# Designing a minibinder against a bacterial STAS/SEC14 domain-containing protein

Target sequence: MYQIERTPYGYKLTFAGKIDAPEMAQWAQEARQKLKSSPDEFGVVVDMAELAPLKPDAQQEMVGGQAAFREHGMVRSAVIVKDAVVKMQFLRLARESGIYKWERYIDASRHDDPESVARAWVVDEVDPDAALSA

Starting binder sequence: GLSEEEIEELKEEAREMFRSFRRELRENGEEEILEMLPDEVVEAQINFALEVGEDAVEASGEEDPEEQFRIVRRVARQVIRIYMRALRNYYRNQ

Co-folded model of the target and the binder:
Amino acid sequence: MYQIERTPYGYKLTFAGKIDAPEMAQWAQEARQKLKSSPDEFGVVVDMAELAPLKPDAQQEMVGGQAAFREHGMVRSAVIVKDAVVKMQFLRLARESGIYKWERYIDASRHDDPESVARAWVVDEVDPDAALSA
Amino acid sequence: GLSEEEIEELKEEAREMFRSFRRELRENGEEEILEMLPDEVVEAQINFALEVGEDAVEASGEEDPEEQFRIVRRVARQVIRIYMRALRNYYRNQ
Repeated sequence: MYQIERTPYGYKLTFAGKIDAPEMAQWAQEARQKLKSSPDEFGVVVDMAELAPLKPDAQQEMVGGQAAFREHGMVRSAVIVKDAVVKMQFLRLARESGIYKWERYIDASRHDDPESVARAWVVDEVDPDAALSA
Repeated sequence: GLSEEEIEELKEEAREMFRSFRRELRENGEEEILEMLPDEVVEAQINFALEVGEDAVEASGEEDPEEQFRIVRRVARQVIRIYMRALRNYYRNQ
């Protein structure tokens, strides 16, 4: 399943369970429609804590939707993730789409409130990776 | 950085790692994991692993070309093994 929510900072996306290529394509189409009314610049929080690994064809559809968000003004994104395969998939997809410098990955198992950490990055540029570079 | 020849050498080593892994998966009948690893995904994953390795060289400040090569090789192999382990853990524990 997927959900697209408009928020004060931009959008919150949720992906959960097994998502095949047709369902991912449906998400990408709905996202393009909602983005017609997007702010000039905005942030995105992506909740993938319950997402199963994507098959290759579903990965291709996800990349198309990611590109739409970038094209409409997404300036920062934060991905809440639990599964190691899902994390590795999205780290690679972010590099392929050119968003990796402004995207952060938040391990849902290491945070009591991973959405709060995600919002802090997207809204306030509080980098969750800053302690790792010290 | 690494020369074009050095990068291609590392790519071929990584391709051999994936060939060996896929062979083992076939022998064990692990078709769900095999479906996640078509050639195009394997190539993309190798490119990603090398990019992580090159980032590690940059972060290290290492200037000796021989040590730069060793860092990229070590990090890329680690990234690939982490991915393979994650795939096995997910599908074997279902």

Every structure and binding effect here is computed rather than measured, so however plausible, each remains a prediction.

## Binder helix 4 and the target's Arg95

What is the likely effect of the binder substitutions Tyr83Thr/Tyr90Asn? Likely a large loss in binding. In the starting design, both tyrosines sit on helix 4, Tyr83 lying against the target's Met88 and Tyr90 against its loop residues Pro53 and Asp83. With small polar side chains in their place, the binder cannot be positioned reliably, perhaps because neither covers the surface that a ring does.

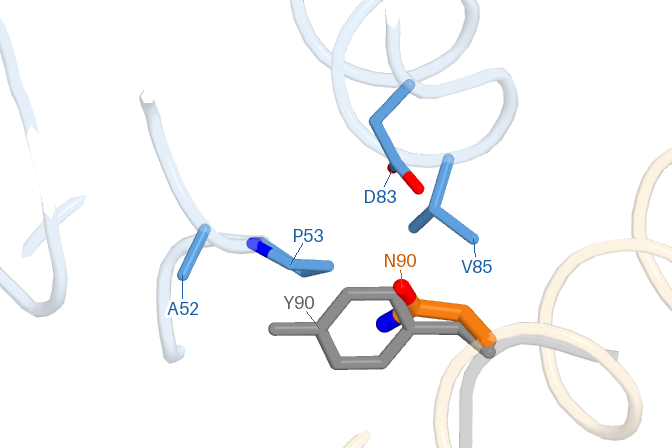
Tyr90Asn overlaid on the earlier pose near target Pro53 and Asp83, with the old side chain gray, the new one orange and target residues blue. Only one of the repeated predictions is pictured each time, with dashes for its possible hydrogen bonds; some don't hold up in repeat predictions, and the text doesn't count them.

Is binding increased, decreased or unchanged by Glu51Asp/Leu87Phe? It is predicted to be greatly decreased. On helix 3, Glu51 forms a salt bridge with the target's Arg95, which the shorter aspartate scarcely reaches. Phe87, on helix 4, still meets target Val85. Binder Glu32 gains a salt bridge to target Lys18, but Met36 loses target Leu54 and Tyr90 loses target Asp83, suggesting that the binder has shifted.

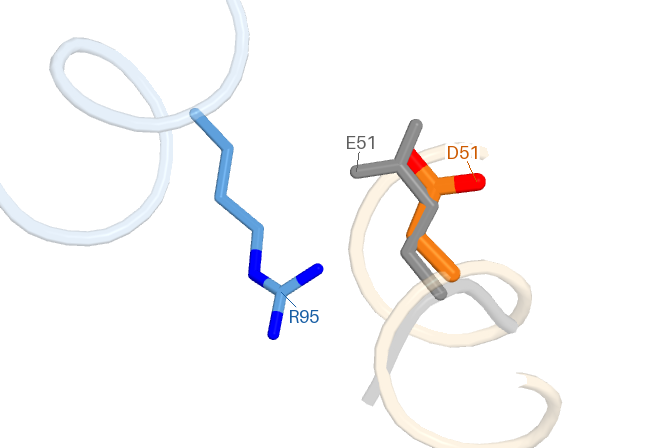
Glu51Asp beside the target's Arg95.

Does the Glu51Pro/Asp55Glu design hold the target more tightly? Seemingly not; its predicted grip loosens. Glu55, on helix 3, keeps the aspartate's salt bridge to target Arg95, but Pro51 gives up the neighboring one and may also strain the helix. A new contact between binder Ile82 and target Met88 apparently does not compensate. The starting design remains the running best.

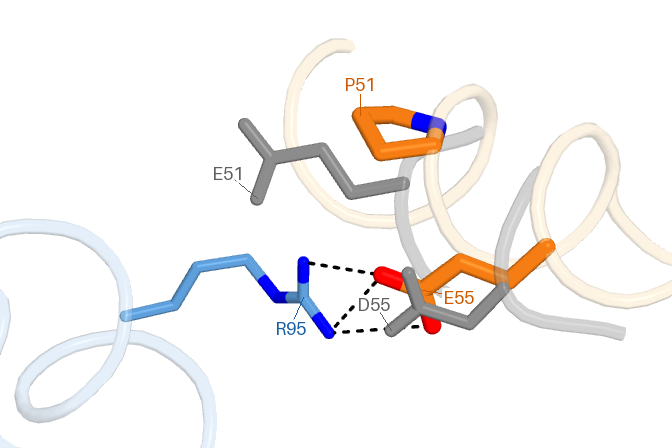
Glu51Pro and Asp55Glu beside the target's Arg95.

## Around the target's Met88 and Arg92

In which direction does Glu35Met/Gln45Trp shift affinity? Upward; affinity likely rises. On helix 3, Gln45 offers a hydrogen bond to the target's Arg92, whereas tryptophan spreads across Met88, Gln89 and Arg92. Nearby, binder Ile82 reaches target Met88, and Tyr83 gains contact with Val85 and a hydrogen bond to Gln89.

On helix 2, Met35 abandons the salt bridge to target Lys55 and only grazes Pro56. The broad indole ring is the more plausible source of the gain, though the substitutions are not tested apart. Both are carried forward in the new running best.

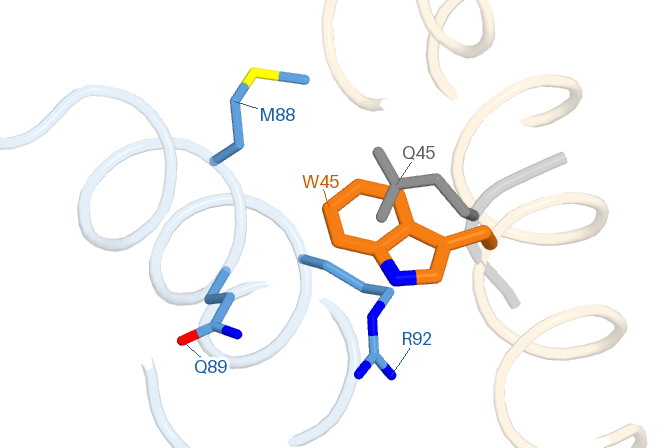
Gln45Trp with the target's Met88, Gln89 and Arg92.

Compared with the running best, does Asp55Tyr/Tyr83Phe improve binding? No, predicted binding declines. Tyr55 lacks the charge that pairs with target Arg95 and finds no lasting partner. Phe83 keeps its ring against target Met88 but has no hydroxyl to bond with Gln89, and contact with Val85 disappears for both it and binder Ala86. Either lost polar interaction could contribute.

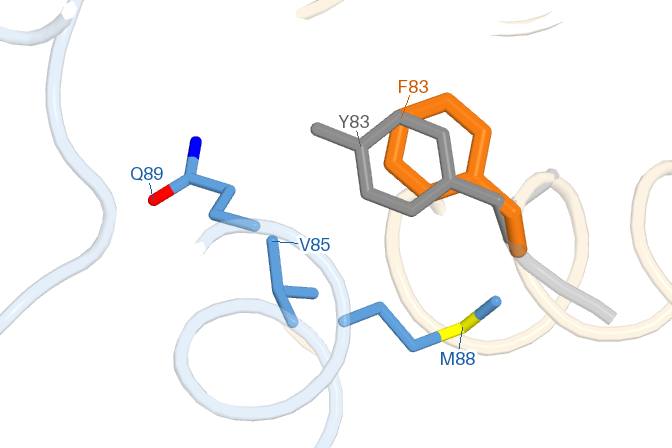
Tyr83Phe with the target's Val85, Met88 and Gln89.

Does Phe48Asp/Tyr83Ile bind less or more avidly than the running best? Far less avidly, by prediction, and without a dependable binding orientation. Phe48, on helix 3, rests against the target's Leu91, Arg92 and Arg95. Arginine has a greasy stem as well as a charged tip, so a ring may suit this patch better than a short acid. Ile83 meanwhile sacrifices both the ring and the hydroxyl of tyrosine.

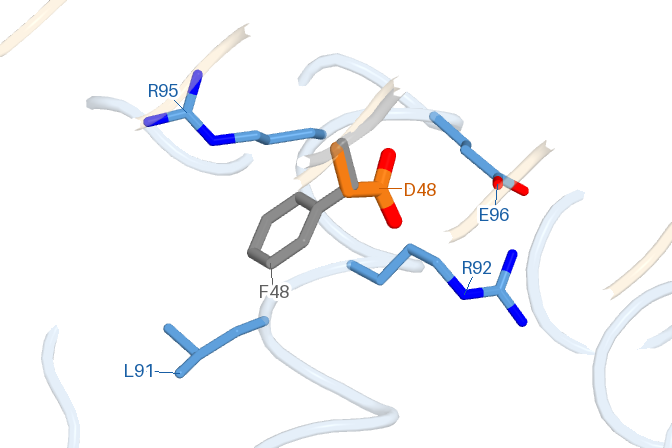
Phe48Asp overlaid on the earlier pose near target Leu91, Arg92 and Arg95.

## The target's Pro56 and the face of binder helix 3

What is Val41Ile/Ala86Gly likely to do? It likely weakens binding. On helix 3, isoleucine touches the target's Pro56 just as valine does, finding no new partner. On helix 4, Ala86 contacts target Ala84 and Val85, while glycine only brushes Val85. Removing that methyl group may cost both packing and helix stability.

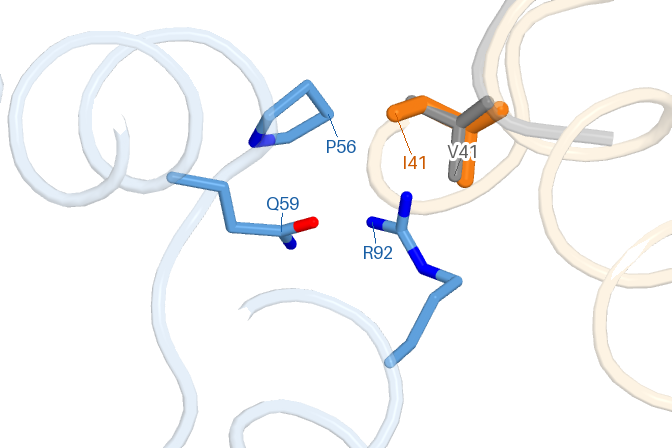
Val41Ile with the target's Pro56, Gln59 and Arg92.

How would you classify binding after Val41Asp/Trp45Glu? As sharply decreased in the model, even though Glu45 makes a salt bridge with target Arg92. The tryptophan's contacts with Met88 and Gln89 vanish, as do those linking binder Ile82 to Met88 and binder Tyr83 to Val85, along with the hydrogen bond to Gln89. Asp41 still meets target Pro56, but brings a charge to a nonpolar ring. An added salt bridge seems poor payment for so much lost packing.

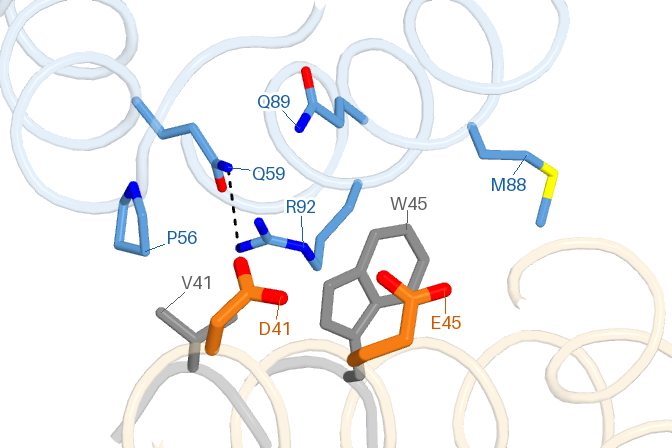
Val41Asp and Trp45Glu with the target's Pro56, Met88, Gln89 and Arg92.

Does Ala44Leu/Leu87Lys tighten the binder's hold? Seemingly not; the predicted hold is far weaker, and no trustworthy complex emerges. Ala44, on helix 3, sits against the target's Arg92, where a branched leucine may not fit. Lys87 puts a charge where leucine meets the hydrophobic target Val85. Crowding, charge burial or both could be responsible.

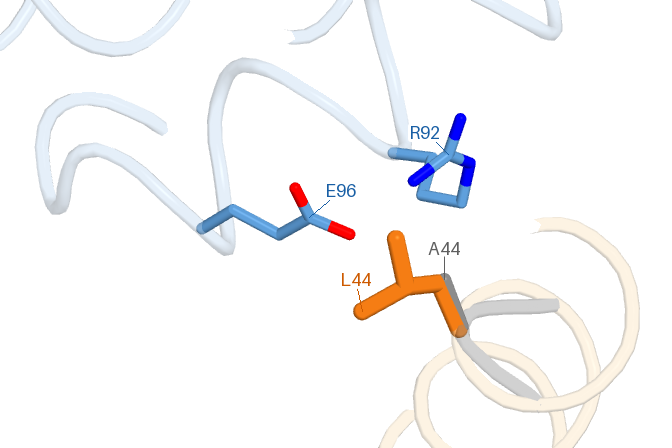
Ala44Leu overlaid on the earlier pose near target Arg92 and Glu96.

Which way does affinity move with Ala44Met/Asp55Glu? Downward; it likely drops. Met44 preserves the contact with target Arg92, and Glu55 preserves the salt bridge to Arg95, so the contacts do not explain the decline. Neither longer side chain gains a partner.

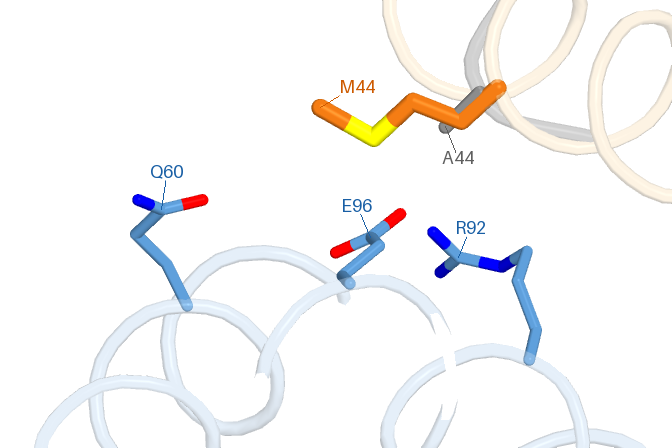
Ala44Met with the target's Gln60, Arg92 and Glu96.

## The binder's aromatic residues and Asp55

Is binding better with Tyr83Pro/Tyr90Leu than in the running best? No, it is predicted to be much worse, with the binder's placement left uncertain. Proline removes the ring and hydroxyl that engage target Val85, Met88 and Gln89, and may kink helix 4. Leu90 is hydrophobic, but lacks the flat face that tyrosine presents to target Pro53 and Asp83.

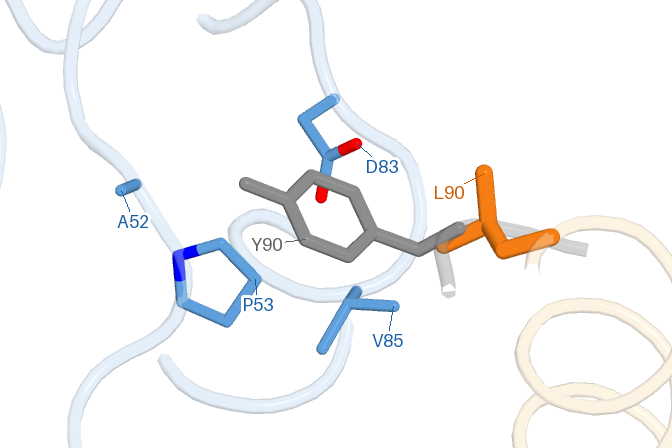
Tyr90Leu overlaid on the earlier pose near target Pro53 and Asp83.

Is Asp55Glu/Tyr90Gln a more or less avid binder? Much less avid in the prediction, which yields no convincing arrangement of the complex. Both earlier designs carrying Glu55 stay docked and keep its salt bridge to target Arg95. Suspicion therefore falls mainly on Gln90, a flexible polar replacement for the ring against target Pro53.

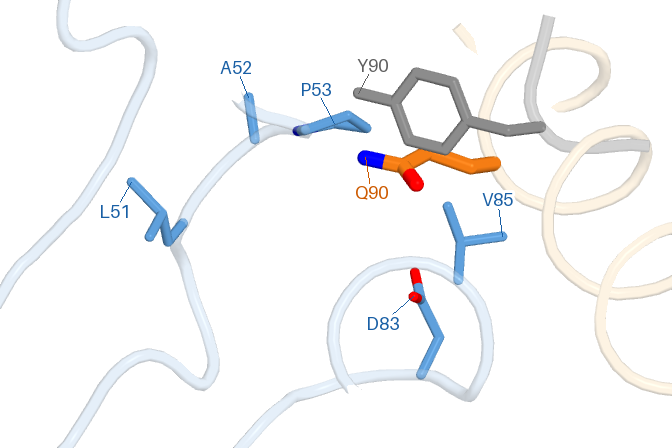
Tyr90Gln with the target's Ala52, Pro53, Asp83 and Val85.

What should we expect from Phe48Arg/Asp55Gly? Likely a large loss in binding; the model cannot settle on a bound position. Arg48 replaces the ring between target Leu91, Arg92 and Arg95 with a positive charge that those arginines would probably repel. Gly55 also removes an acid that pairs with Arg95 and may loosen the helix.

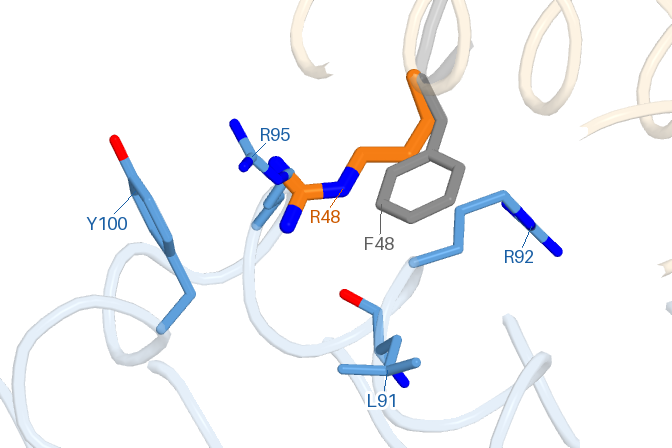
Phe48Arg overlaid on the earlier pose near target Leu91, Arg92 and Arg95.

## The target's loops and the interface rim

Does Met35Leu/Pro38Arg increase binding, decrease it or leave it unchanged? Predicted binding is essentially unchanged. Leu35, like methionine, hardly meets the target's Pro56. Arg38, in the loop between binder helices 2 and 3, keeps the proline's contact with Pro56 and adds a salt bridge to target Asp57. That pairing may be too exposed to water to be worth much, and neither substitution is kept.

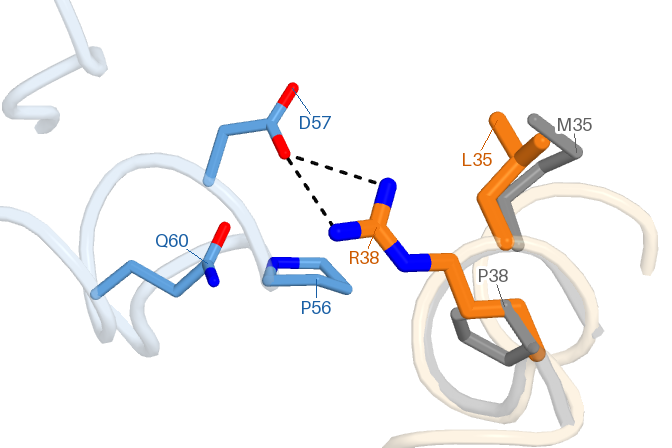
Met35Leu and Pro38Arg with the target's Pro56, Asp57 and Gln60.

Does Val41Trp/Trp45Met grip the target more firmly? Seemingly not; its computed grip is far looser, and the binding mode becomes unclear. This design effectively moves the tryptophan one turn along helix 3. Trp41 may be too bulky for the valine's place against target Pro56, while Met45 probably cannot cover Met88, Gln89 and Arg92 as the indole does.

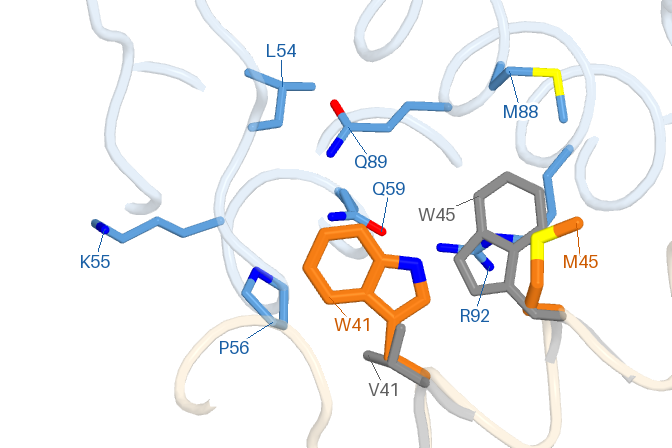
Val41Trp and Trp45Met overlaid on the earlier pose near target Pro56, Met88, Gln89 and Arg92.

In which direction does Val41Ile/Tyr91Arg push affinity? Downward, according to the model. Ile41 again stays against target Pro56. On helix 4, Tyr91 only skims target Pro53, and arginine makes no persistent contact. Further away, binder Met36 loses target Lys55, and Tyr83 loses Val85 and its hydrogen bond to Gln89. The binder may be seated slightly differently, though which substitution would cause that is unclear.

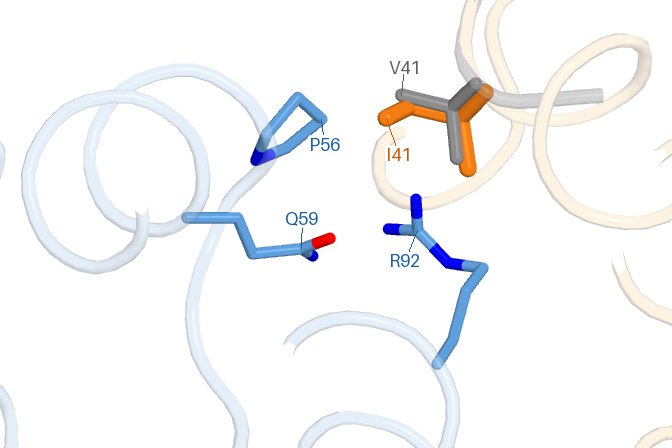
Val41Ile near the target's Pro56, Gln59 and Arg92.

Does Ile82Phe/Tyr90His bind better than the running best? No, predicted binding falls steeply, and the binder has no well-defined position on the target. Phe82 adds bulk on helix 4 where isoleucine meets target Met88. His90 keeps a ring at the site facing target Pro53 and Asp83, but a smaller, more polar one. Every design replacing Tyr90 fares this badly, which suggests that it matters, although each carries a second substitution.

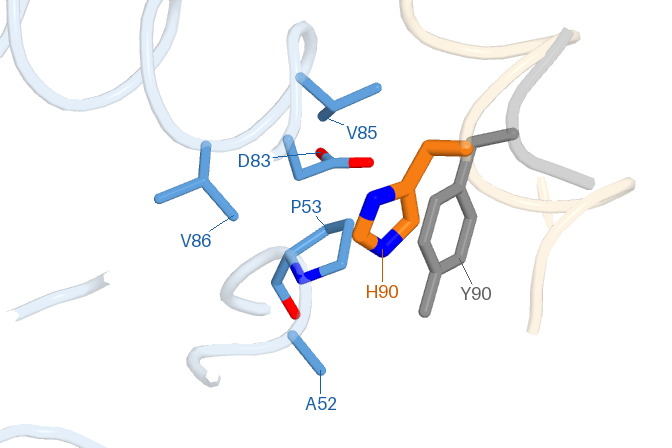
Tyr90His overlaid on the earlier pose near target Pro53, Asp83 and Val85.

Does Met35Glu/Val52Glu bind less or more avidly than the running best? More avidly, the prediction says. Glu35 restores the starting salt bridge to target Lys55, which methionine cannot make. On helix 3, Val52 is almost out of reach of target Arg95, whereas the longer glutamate forms a salt bridge with it and a hydrogen bond with target Tyr100. Both substitutions plausibly help by supplying complementary charge without displacing a substantial contact. This design becomes the running best.

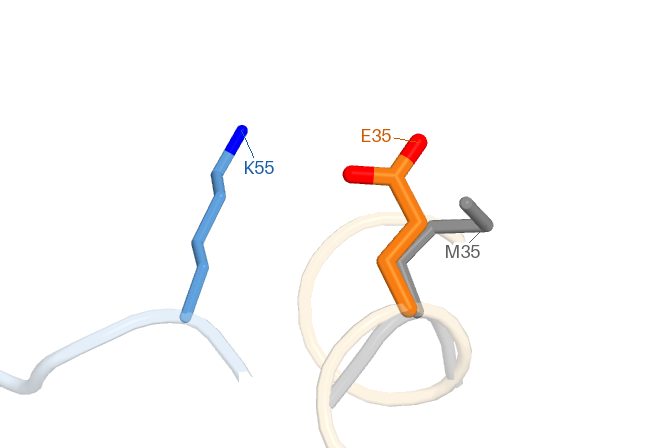
Met35Glu beside the target's Lys55.

## What the target wants from a binder

The Met35Glu/Val52Glu design is the best overall, with a confidently modelled interface and predicted binding far better than at the start. Because position 35 has returned to glutamate, it differs from the starting binder only by Gln45Trp/Val52Glu.

Final binder sequence: GLSEEEIEELKEEAREMFRSFRRELRENGEEEILEMLPDEVVEAWINFALEEGEDAVEASGEEDPEEQFRIVRRVARQVIRIYMRALRNYYRNQ

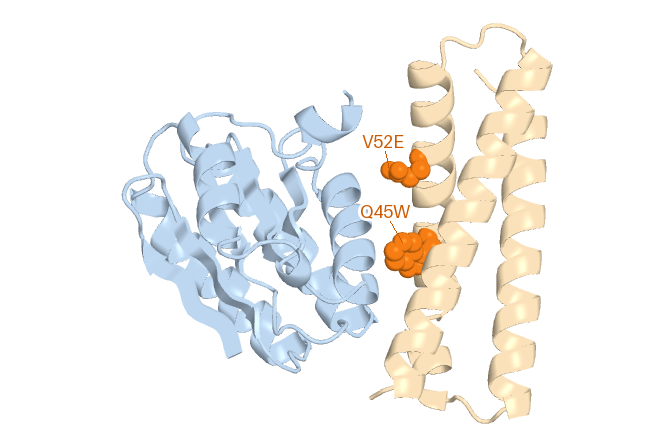
The final complex, with the target pale blue, the binder pale orange and the side chains that differ from the start shown as orange spheres.

The predictions favor broad aromatic side chains at the heart of the interface. Binder Trp45 covers the target's Met88, Gln89 and Arg92, and Phe48 lies against Leu91, Arg92 and Arg95. Binder Tyr83 offers a ring to target Val85 and Met88 and a hydroxyl to Gln89, while Tyr90 covers Pro53 and Asp83.

Around these rings, the predictions favor modestly sized nonpolar residues: binder Val41 against target Pro56, Ala44 against Arg92, Ile82 against Met88 and Leu87 against Val85. At the edges they favor acids, with binder Glu51, Glu52 and Asp55 surrounding target Arg95, and Glu35 pairing with Lys55 beside the contact made by binder Met36.

Since substitutions come in pairs, individual preferences are inferences. The predictions nevertheless argue against replacing the aromatics, enlarging or charging the nonpolar residues, shortening or removing the acids, and putting proline or glycine in the contacting helices. They favor new salt bridges that leave the aromatic packing intact, though even these do not guarantee a gain.